# Editing a minibinder against a DUF1934 protein

The surface covered by this binder is made mostly of β-strands, with loops around its edges. It mixes leucine, methionine and tyrosine side chains with polar and charged ones, and belongs to a DUF1934 domain-containing protein from Aneurinibacillus. The binder has 64 residues and meets it with two helices and nearby loop residues.

Target sequence: MIQLGKPPVQEVSIELISESSLGTSPSDIHKAAYSGQLYFMNGTWYIKYIEQEEEGQTNATVKVKEDEIVVIRNGLVSMRQSYRPGIKTSGSYVSLAGEMSMDTDTRDIRLHYDEEGYLTAAVWVYDLHLNEQNIGRYTVQCRLTRLSCNTY

Starting binder: MRRRRRRRKKRSFFGRFAFNVLRFLGRRMKDRGYSEEEIRDFLEKFGKRLGLDEDDVEEVLDEI

The predicted pose of the binder on its target:
Amino acid sequence: MIQLGKPPVQEVSIELISESSLGTSPSDIHKAAYSGQLYFMNGTWYIKYIEQEEEGQTNATVKVKEDEIVVIRNGLVSMRQSYRPGIKTSGSYVSLAGEMSMDTDTRDIRLHYDEEGYLTAAVWVYDLHLNEQNIGRYTVQCRLTRLSCNTY
Amino acid sequence: MRRRRRRRKKRSFFGRFAFNVLRFLGRRMKDRGYSEEEIRDFLEKFGKRLGLDEDDVEEVLDEI
């Protein structure tokens, strides 16, 4: 029914939260915040932001759809990791010193939307594997708040 | 205005993934009886593949 194209690129505040159940005492919880963009294209939400560092920047893209999340980072280190519930997927991590791969066994993906249909949160849970060994279970939340536009 | 080196080493959100791998490997080596120097040498070589540096390795050694 919606015959117009998806809304244009939205400026968003991005809050990322990770919780590990294999931490040392209570779970390891890490948080980061970024400003970036959110848009929808061909059934996929794109969350794009820049990780600014002294020696360069990394372009990060989180692609979100109902049954898959993909994290892509391109900078001095490049990574791509896919998360699909019920499927163990392989990811890569590439630097000047070489590359390696790790697998994720994704247990769940949940998406949340506001009343206008914009993505407001993606939450996924996975086990991380290296050489067939489970090295941790992680819950990641990506929370998005559309930024107020300056009206002046 | 090079005061941001520590923040680069604090790892971006998804870059922390690499640190967690290094920590797991270091802990496993310690459990298998490797010396701290053997662990450091391995983690330094391995961590470079993940874009991690010697400060990251020392942080791992402090945690395990």

Every structure and outcome here comes from computation, not measurement. Each round edits the baseline, meaning the best design so far, and is compared with it. Edits always name binder residues.

## Round 1: Ser12Thr

There is reason to expect that Ser12Thr makes binding neither stronger nor weaker. In the loop before the first helix, serine hydrogen-bonds to target Glu51 and Arg73 and rests against Glu51. Threonine keeps the hydroxyl and these contacts, adding packing against target Glu53 for no evident benefit. The baseline stays.

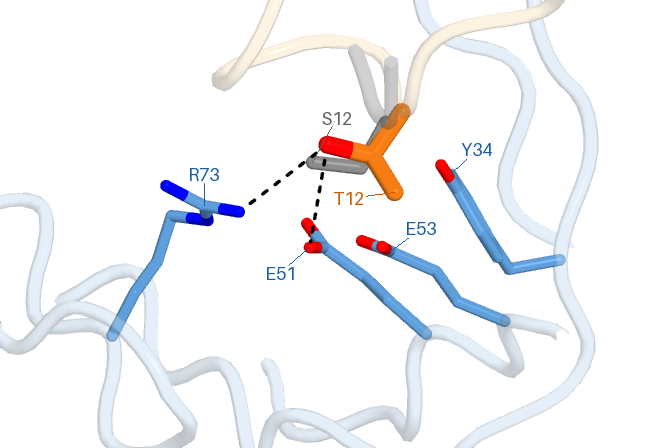
Ser12Thr near target Tyr34, Glu51, Glu53 and Arg73, with the old side chain gray, the new one orange and target residues blue. Dashes in these pictures mark polar contacts in a single prediction; the discussion ignores those that don't recur across predictions.

## Round 2: Lys48Gln

Introducing Lys48Gln leaves predicted affinity about the same. This second-helix residue hydrogen-bonds to target Ser95 through its backbone, which glutamine does equally well, so the lysine's charge seems dispensable. Elsewhere, binder Phe13 gains a contact with target His30. The edit is set aside.

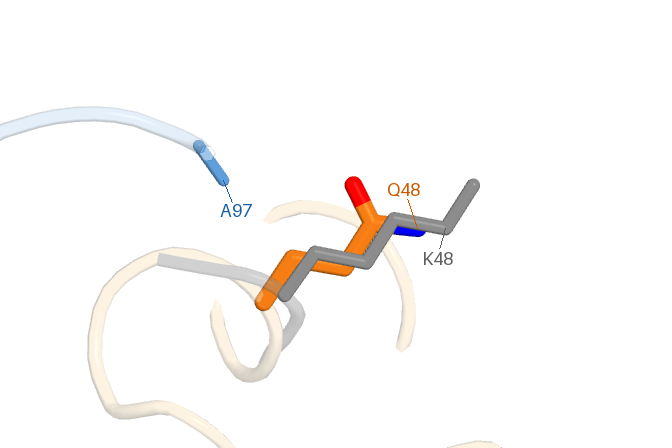
Lys48Gln beside target Ala97.

## Round 3: Arg28His

The prediction for Arg28His suggests essentially unchanged binding. Arginine reaches from the first helix to hydrogen-bond with target Gln133, whereas the shorter histidine only grazes it. That bond apparently contributes little, perhaps because water can satisfy both partners. The baseline keeps arginine.

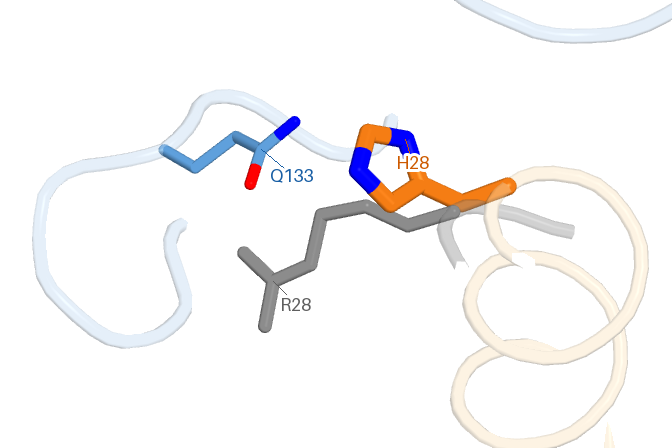
Arg28His beside target Gln133.

## Round 4: Phe46Tyr

Following Phe46Tyr, the modelled complex is about equally stable. Either ring lies against target Met100 from the second helix, and tyrosine's hydroxyl finds no new partner. The starting design remains the baseline.

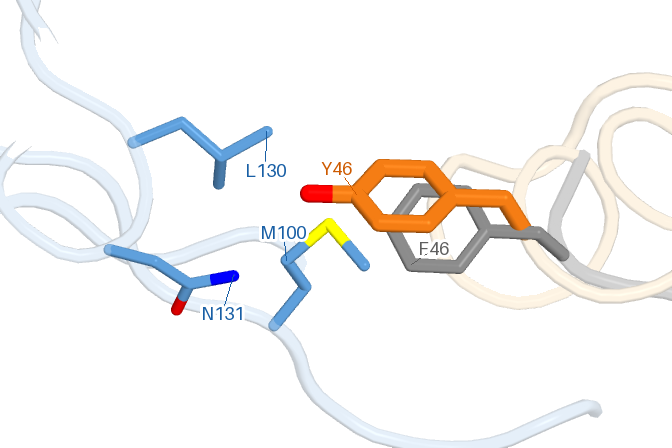
Phe46Tyr with target Met100, Leu130 and Asn131.

## Round 5: Phe13Val + Arg27Thr

We can expect Phe13Val + Arg27Thr to make binding weaker. Both sit in the first helix. Phe13 nestles among target Leu16, Ile17, Ser18, Ala32, Tyr34 and Val140, with a backbone hydrogen bond to Tyr34, while Arg27 just brushes target Thr24. The variant cannot be placed reliably, so its contacts are unknown. Shrinking the well-packed ring is the likelier cause, but the edits are not tested separately. Both are dropped.

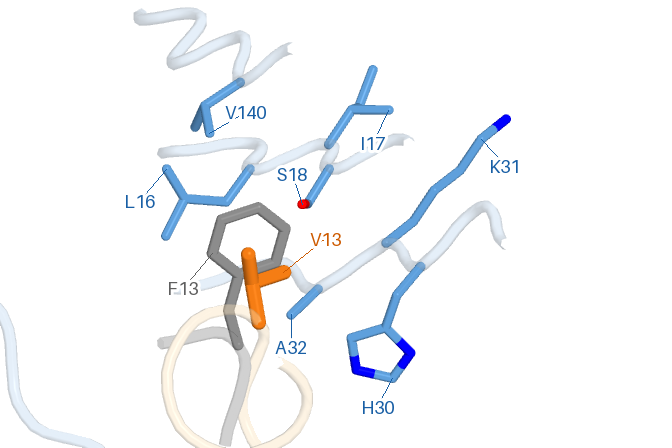
Phe13Val among target Leu16, Ile17, Ser18, His30, Lys31, Ala32 and Val140.

## Round 6: Arg49Trp

Introducing Arg49Trp increases predicted affinity. Arginine, in the second helix, offers only a backbone hydrogen bond to target Ser95. Tryptophan retains it, adds a hydrogen bond to the backbone of target Ala97, and packs against Ala97 and Met100. An indole plausibly suits this site because it combines a broad nonpolar face with a hydrogen-bond donor.

Elsewhere, binder Phe14 trades target Leu16 and Val71 for Val77 and Tyr93, and binder Ser12 loses its bond to target Arg73. Trp49 joins the baseline.

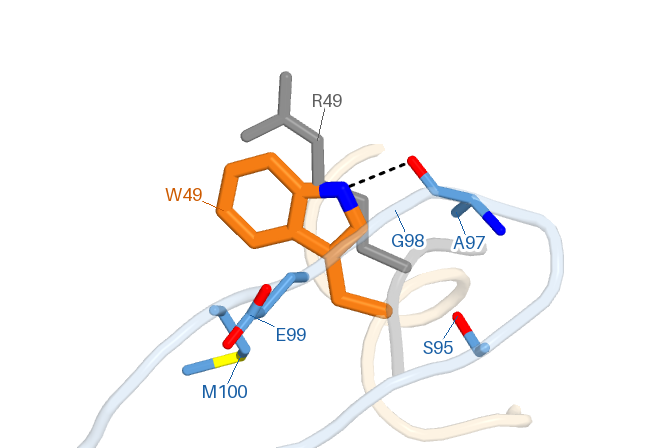
Arg49Trp with target Ser95, Ala97, Gly98, Glu99 and Met100.

## Round 7: Arg23Lys

Modelling Arg23Lys suggests poorer binding. Arginine in the first helix forms a salt bridge with target Asp28, but lysine holds no lasting contact. Charge alone seems insufficient: arginine's longer reach and forked tip may be needed to engage the carboxylate. Binder Phe14 also leaves target Val77 and Tyr93, and gains elsewhere, including a salt bridge from binder Lys9 to target Glu55, do not compensate. Arg23 stays.

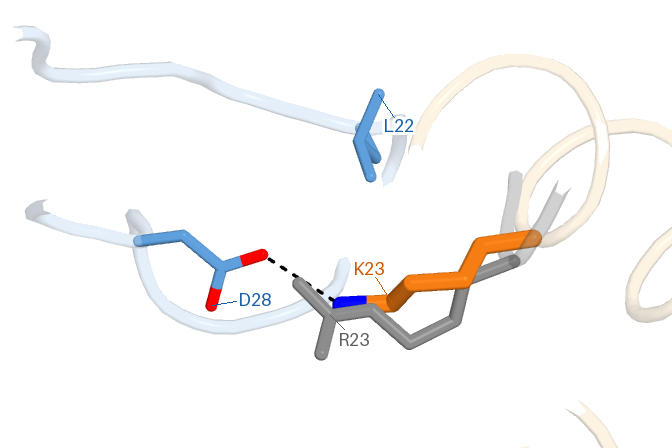
Arg23Lys near target Leu22 and Asp28.

## Round 8: Phe14Lys

Following Phe14Lys, the complex is predicted to be far less stable. Phenylalanine, early in the first helix, sits against target Arg73, Val77 and Tyr93. No trustworthy binding arrangement emerges with lysine. The edit probably both removes useful packing and pushes a positive charge toward target Arg73. It is discarded.

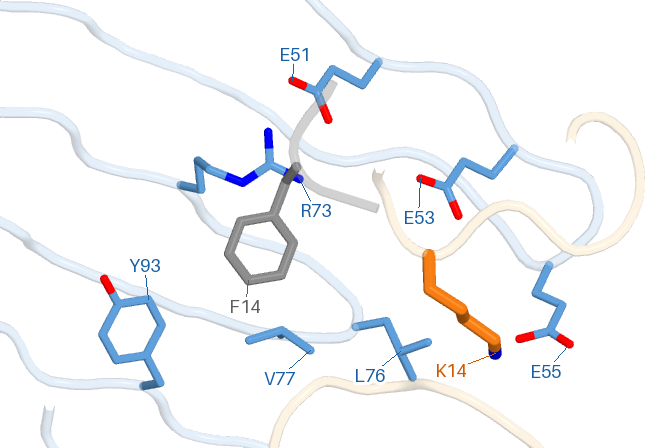
Phe14Lys, laid onto the earlier design's pose, with target Glu51, Glu53, Glu55, Arg73, Leu76, Val77 and Tyr93.

## Round 9: Ser12Thr + Asp53Glu

There is reason to expect that Ser12Thr + Asp53Glu makes binding stronger. In this baseline, Ser12 packs against and hydrogen-bonds to target Glu51 and Glu53; threonine keeps only the packing. Binder residue 53, in the loop after the second helix, remains a negative charge near target Glu55. These contacts do not explain the gain. Ser12Thr alone is neutral in round 1, but on a different baseline, so neither edit can take the credit. Both are carried forward.

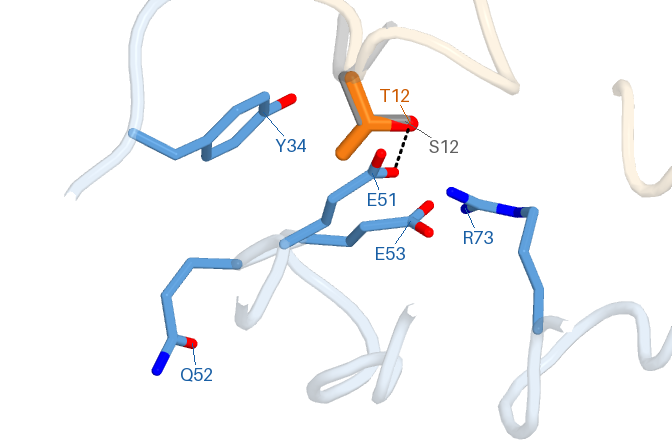
Ser12Thr with target Tyr34, Glu51, Gln52, Glu53 and Arg73.

## Round 10: Phe46Tyr + Gly51Ala

Introducing Phe46Tyr + Gly51Ala decreases computed affinity. Phe46 now touches target Met100 and Leu130; tyrosine packs against Met100 and Gln133 and hydrogen-bonds to the Leu130 backbone. Loop residue Gly51 skims target Val77, and alanine skims Ser95 too. Meanwhile, binder Phe24 loses target Ser20, Ser21 and Gly136, while binder Val21 gains target Ile135. Alanine may restrict a turn that favors glycine, but the cause is not isolated. Neither edit is kept.

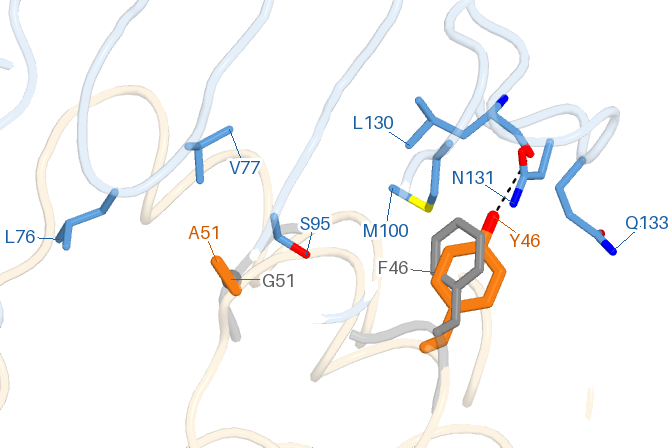
Phe46Tyr + Gly51Ala with target Leu76, Val77, Ser95, Met100, Leu130, Asn131 and Gln133.

## Round 11: Thr12Leu

The prediction for Thr12Leu suggests much poorer binding. Threonine fits against target Glu51 and Glu53, whereas the leucine variant has no dependable placement. Since serine and threonine are both tolerated, this acidic spot appears to prefer a small side chain with a hydroxyl over a bulkier hydrocarbon. Thr12 stays.

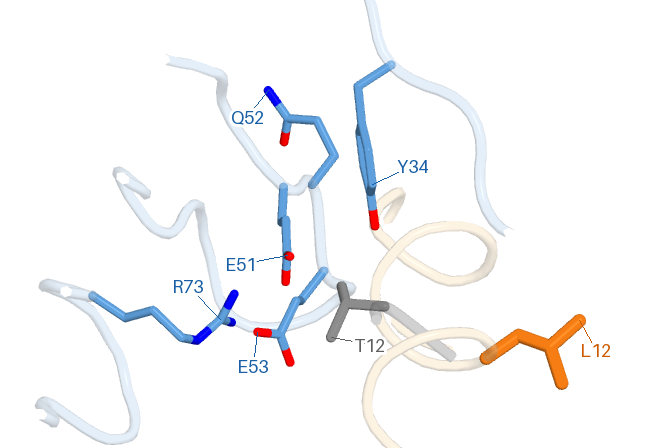
Thr12Leu, laid onto the earlier design's pose, with target Tyr34, Glu51, Gln52, Glu53 and Arg73.

## Round 12: Phe24Asn

Following Phe24Asn, the modelled complex is more stable. Phenylalanine spreads from the first helix over target Ser20, Ser21, Leu22, Ser25, Ile135, Gly136 and Tyr138. Asparagine keeps the Leu22 packing and hydrogen-bonds to Tyr138 and the Ile135 backbone. A small amide probably serves these polar groups better than a ring that merely covers them.

Nearby, binder Asn20 gains packing on target Tyr138, and binder Arg28 exchanges its bond to target Gln133 for contact with Leu22. Asn24 enters the baseline.

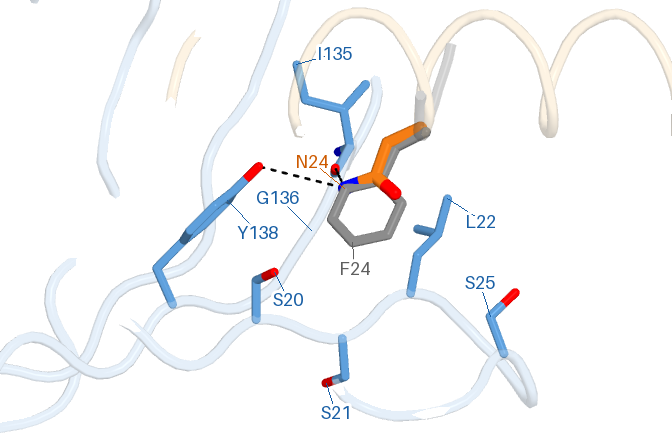
Phe24Asn among target Ser20, Ser21, Leu22, Ser25, Ile135, Gly136 and Tyr138.

## Round 13: Leu25Ile + Phe46Met

We can expect Leu25Ile + Phe46Met to make binding neither stronger nor weaker. Residue 25, in the first helix, still contacts target Leu130 and Ile135, and residue 46 still contacts target Met100 and Leu130. Binder Phe42 gains target Leu130 as binder Leu50 loses target Met102. This nonpolar patch seems to accept more than one hydrophobic shape. The baseline is unchanged.

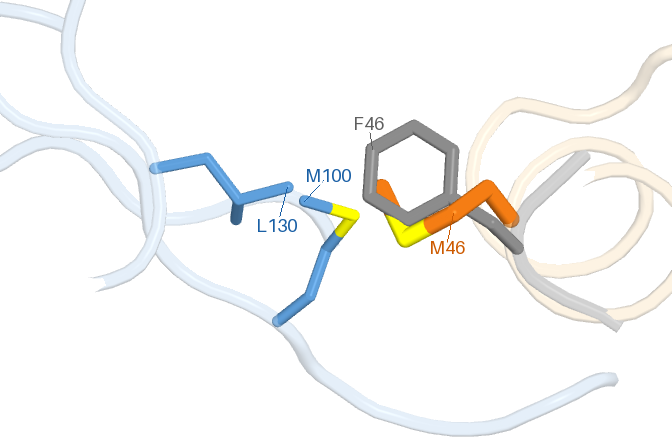
Phe46Met with target Met100 and Leu130.

## Round 14: Phe14Leu

Introducing Phe14Leu lowers predicted affinity. Leucine preserves the packing against target Arg73 and Val77 but misses Tyr93. It costs less than lysine does in round 8, suggesting that nonpolar character helps here and that the aromatic ring's size or shape adds something further. Phe14 is retained.

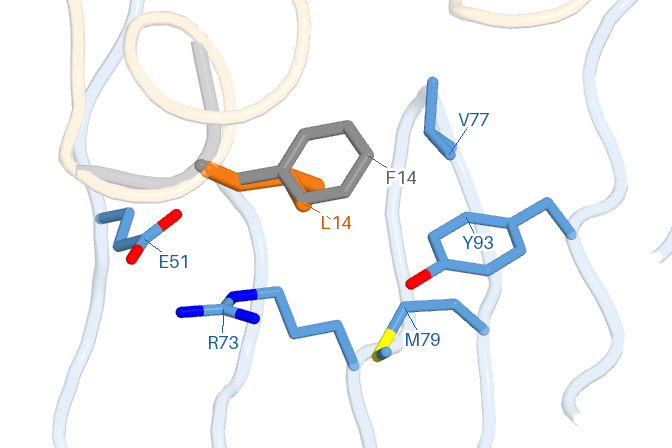
Phe14Leu with target Glu51, Arg73, Val77, Met79 and Tyr93.

## Round 15: Arg16Tyr

Modelling Arg16Tyr suggests roughly unchanged binding. Arginine, in the first helix, lies against target His30 and hydrogen-bonds to the backbone of target Lys31. Tyrosine also lies against His30 but bonds to target Asp28, and binder Thr12 gains a bond to target Glu51. The exchange looks even, so positive charge seems optional. The baseline keeps arginine.

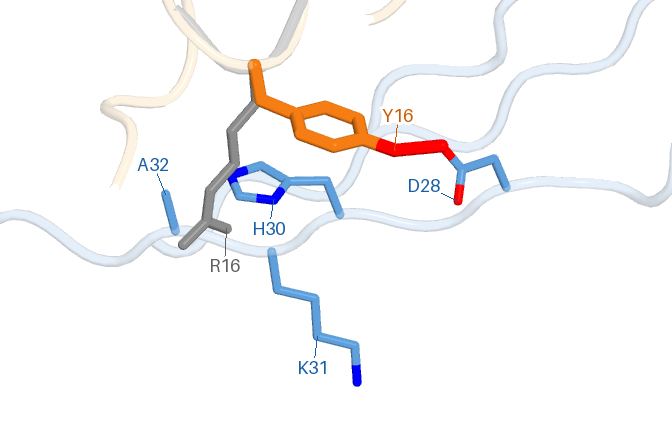
Arg16Tyr with target Asp28, His30, Lys31 and Ala32.

## Round 16: Arg16Gln

Following Arg16Gln, the computed complex is less stable. Glutamine still touches target His30 but does not replace the bond to target Lys31. One helical turn away, binder Asn20 loses its hydrogen bonds to target Asp28 and Tyr138, along with its packing on Tyr138. Arginine and tyrosine may share a reach and a broad, flat end that help seat this stretch of helix. The edit is dropped.

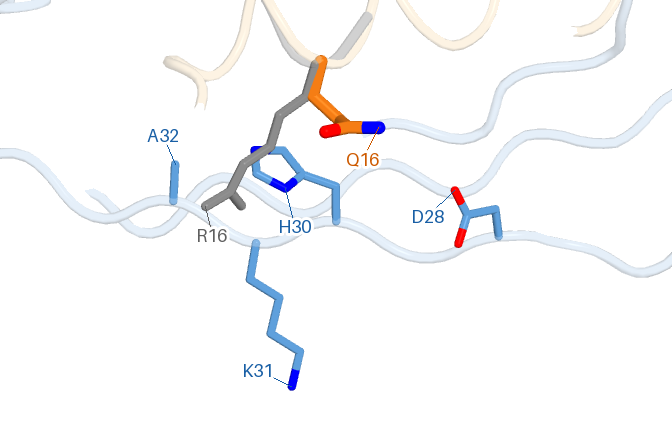
Arg16Gln with target Asp28, His30, Lys31 and Ala32.

## Round 17: Arg28Ile

There is reason to expect that Arg28Ile makes binding stronger. Arginine now touches target Leu22 and hydrogen-bonds to the backbone of target Asn134. Isoleucine gives up that bond and packs against Leu22, Gln133 and Ile135. Together with the neutral histidine result on the starting design, this suggests that nonpolar packing is worth more here than a hydrogen bond. Ile28 is carried forward.

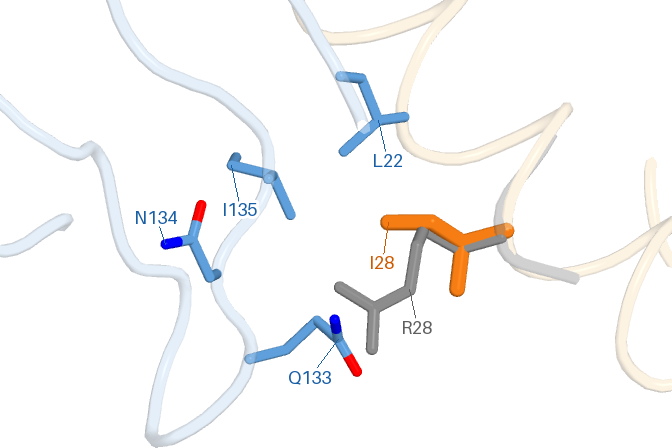
Arg28Ile with target Leu22, Gln133, Asn134 and Ile135.

## Round 18: Leu50Arg

Introducing Leu50Arg greatly decreases predicted affinity. Leucine, at the end of the second helix, packs against target Tyr93, Met100 and Met102; arginine keeps only Tyr93. Although binder Val21 gains target Leu128, binder Phe14 loses target Val77, binder Phe17 loses target Met102, and binder Trp49 loses its backbone bond to target Ser95. A charge in this hydrophobic cluster likely unsettles both helices' contacts. Leu50 stays.

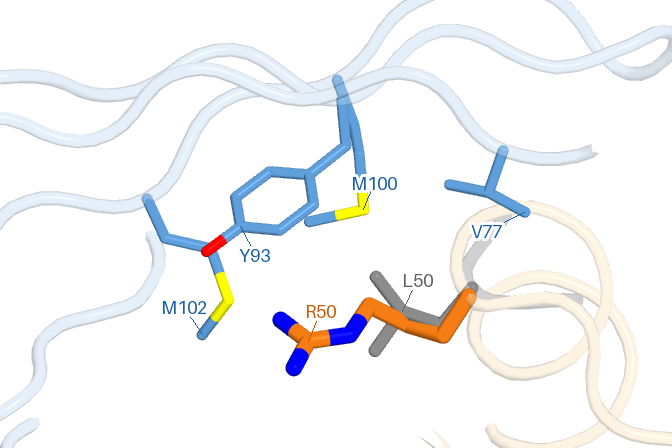
Leu50Arg with target Val77, Tyr93, Met100 and Met102.

## The final design

The best design is the baseline from round 17, carrying Ser12Thr + Phe24Asn + Arg28Ile + Arg49Trp + Asp53Glu. It is predicted to bind far better than the starting design, and its interface is modelled with confidence.

Final binder: MRRRRRRRKKRTFFGRFAFNVLRNLGRIMKDRGYSEEEIRDFLEKFGKWLGLEEDDVEEVLDEI

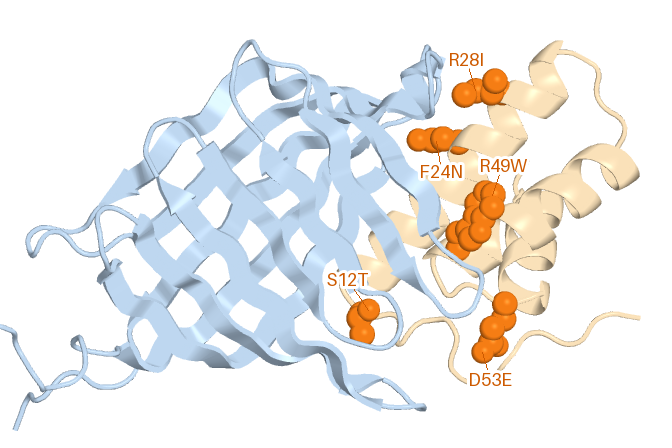
The final complex, with the target pale blue, the binder pale orange and side chains that differ from the start as orange spheres.

## What this target wants from a binder

The predictions favor a hydrophobic center built from both helices. Binder Phe14 suits the site at target Arg73, Val77 and Tyr93, and binder Leu50 suits target Tyr93, Met100 and Met102. Binder Phe13 and Phe17 also pack broadly, though neither is tested alone. Binder positions 25 and 46 appear to accept varied nonpolar side chains. At the edges, the predictions favor Trp49 against target Ala97 and Met100, and Ile28 between target Leu22 and Ile135.

Polar positions appear to need the right geometry. Favored choices are serine or threonine at binder position 12 beside target Glu51, arginine or tyrosine at 16 against target His30, arginine at 23 for target Asp28, and asparagine at 24 for target Tyr138 and the Ile135 backbone. Binder Glu53 arrives only as part of a pair, so its own value is uncertain.

The predictions weigh most heavily against lysine at binder position 14, arginine at 50 and leucine at 12. They also disfavor leucine at 14, glutamine at 16 and lysine at 23, so even a conservative edit should preserve the reach and shape that its site uses.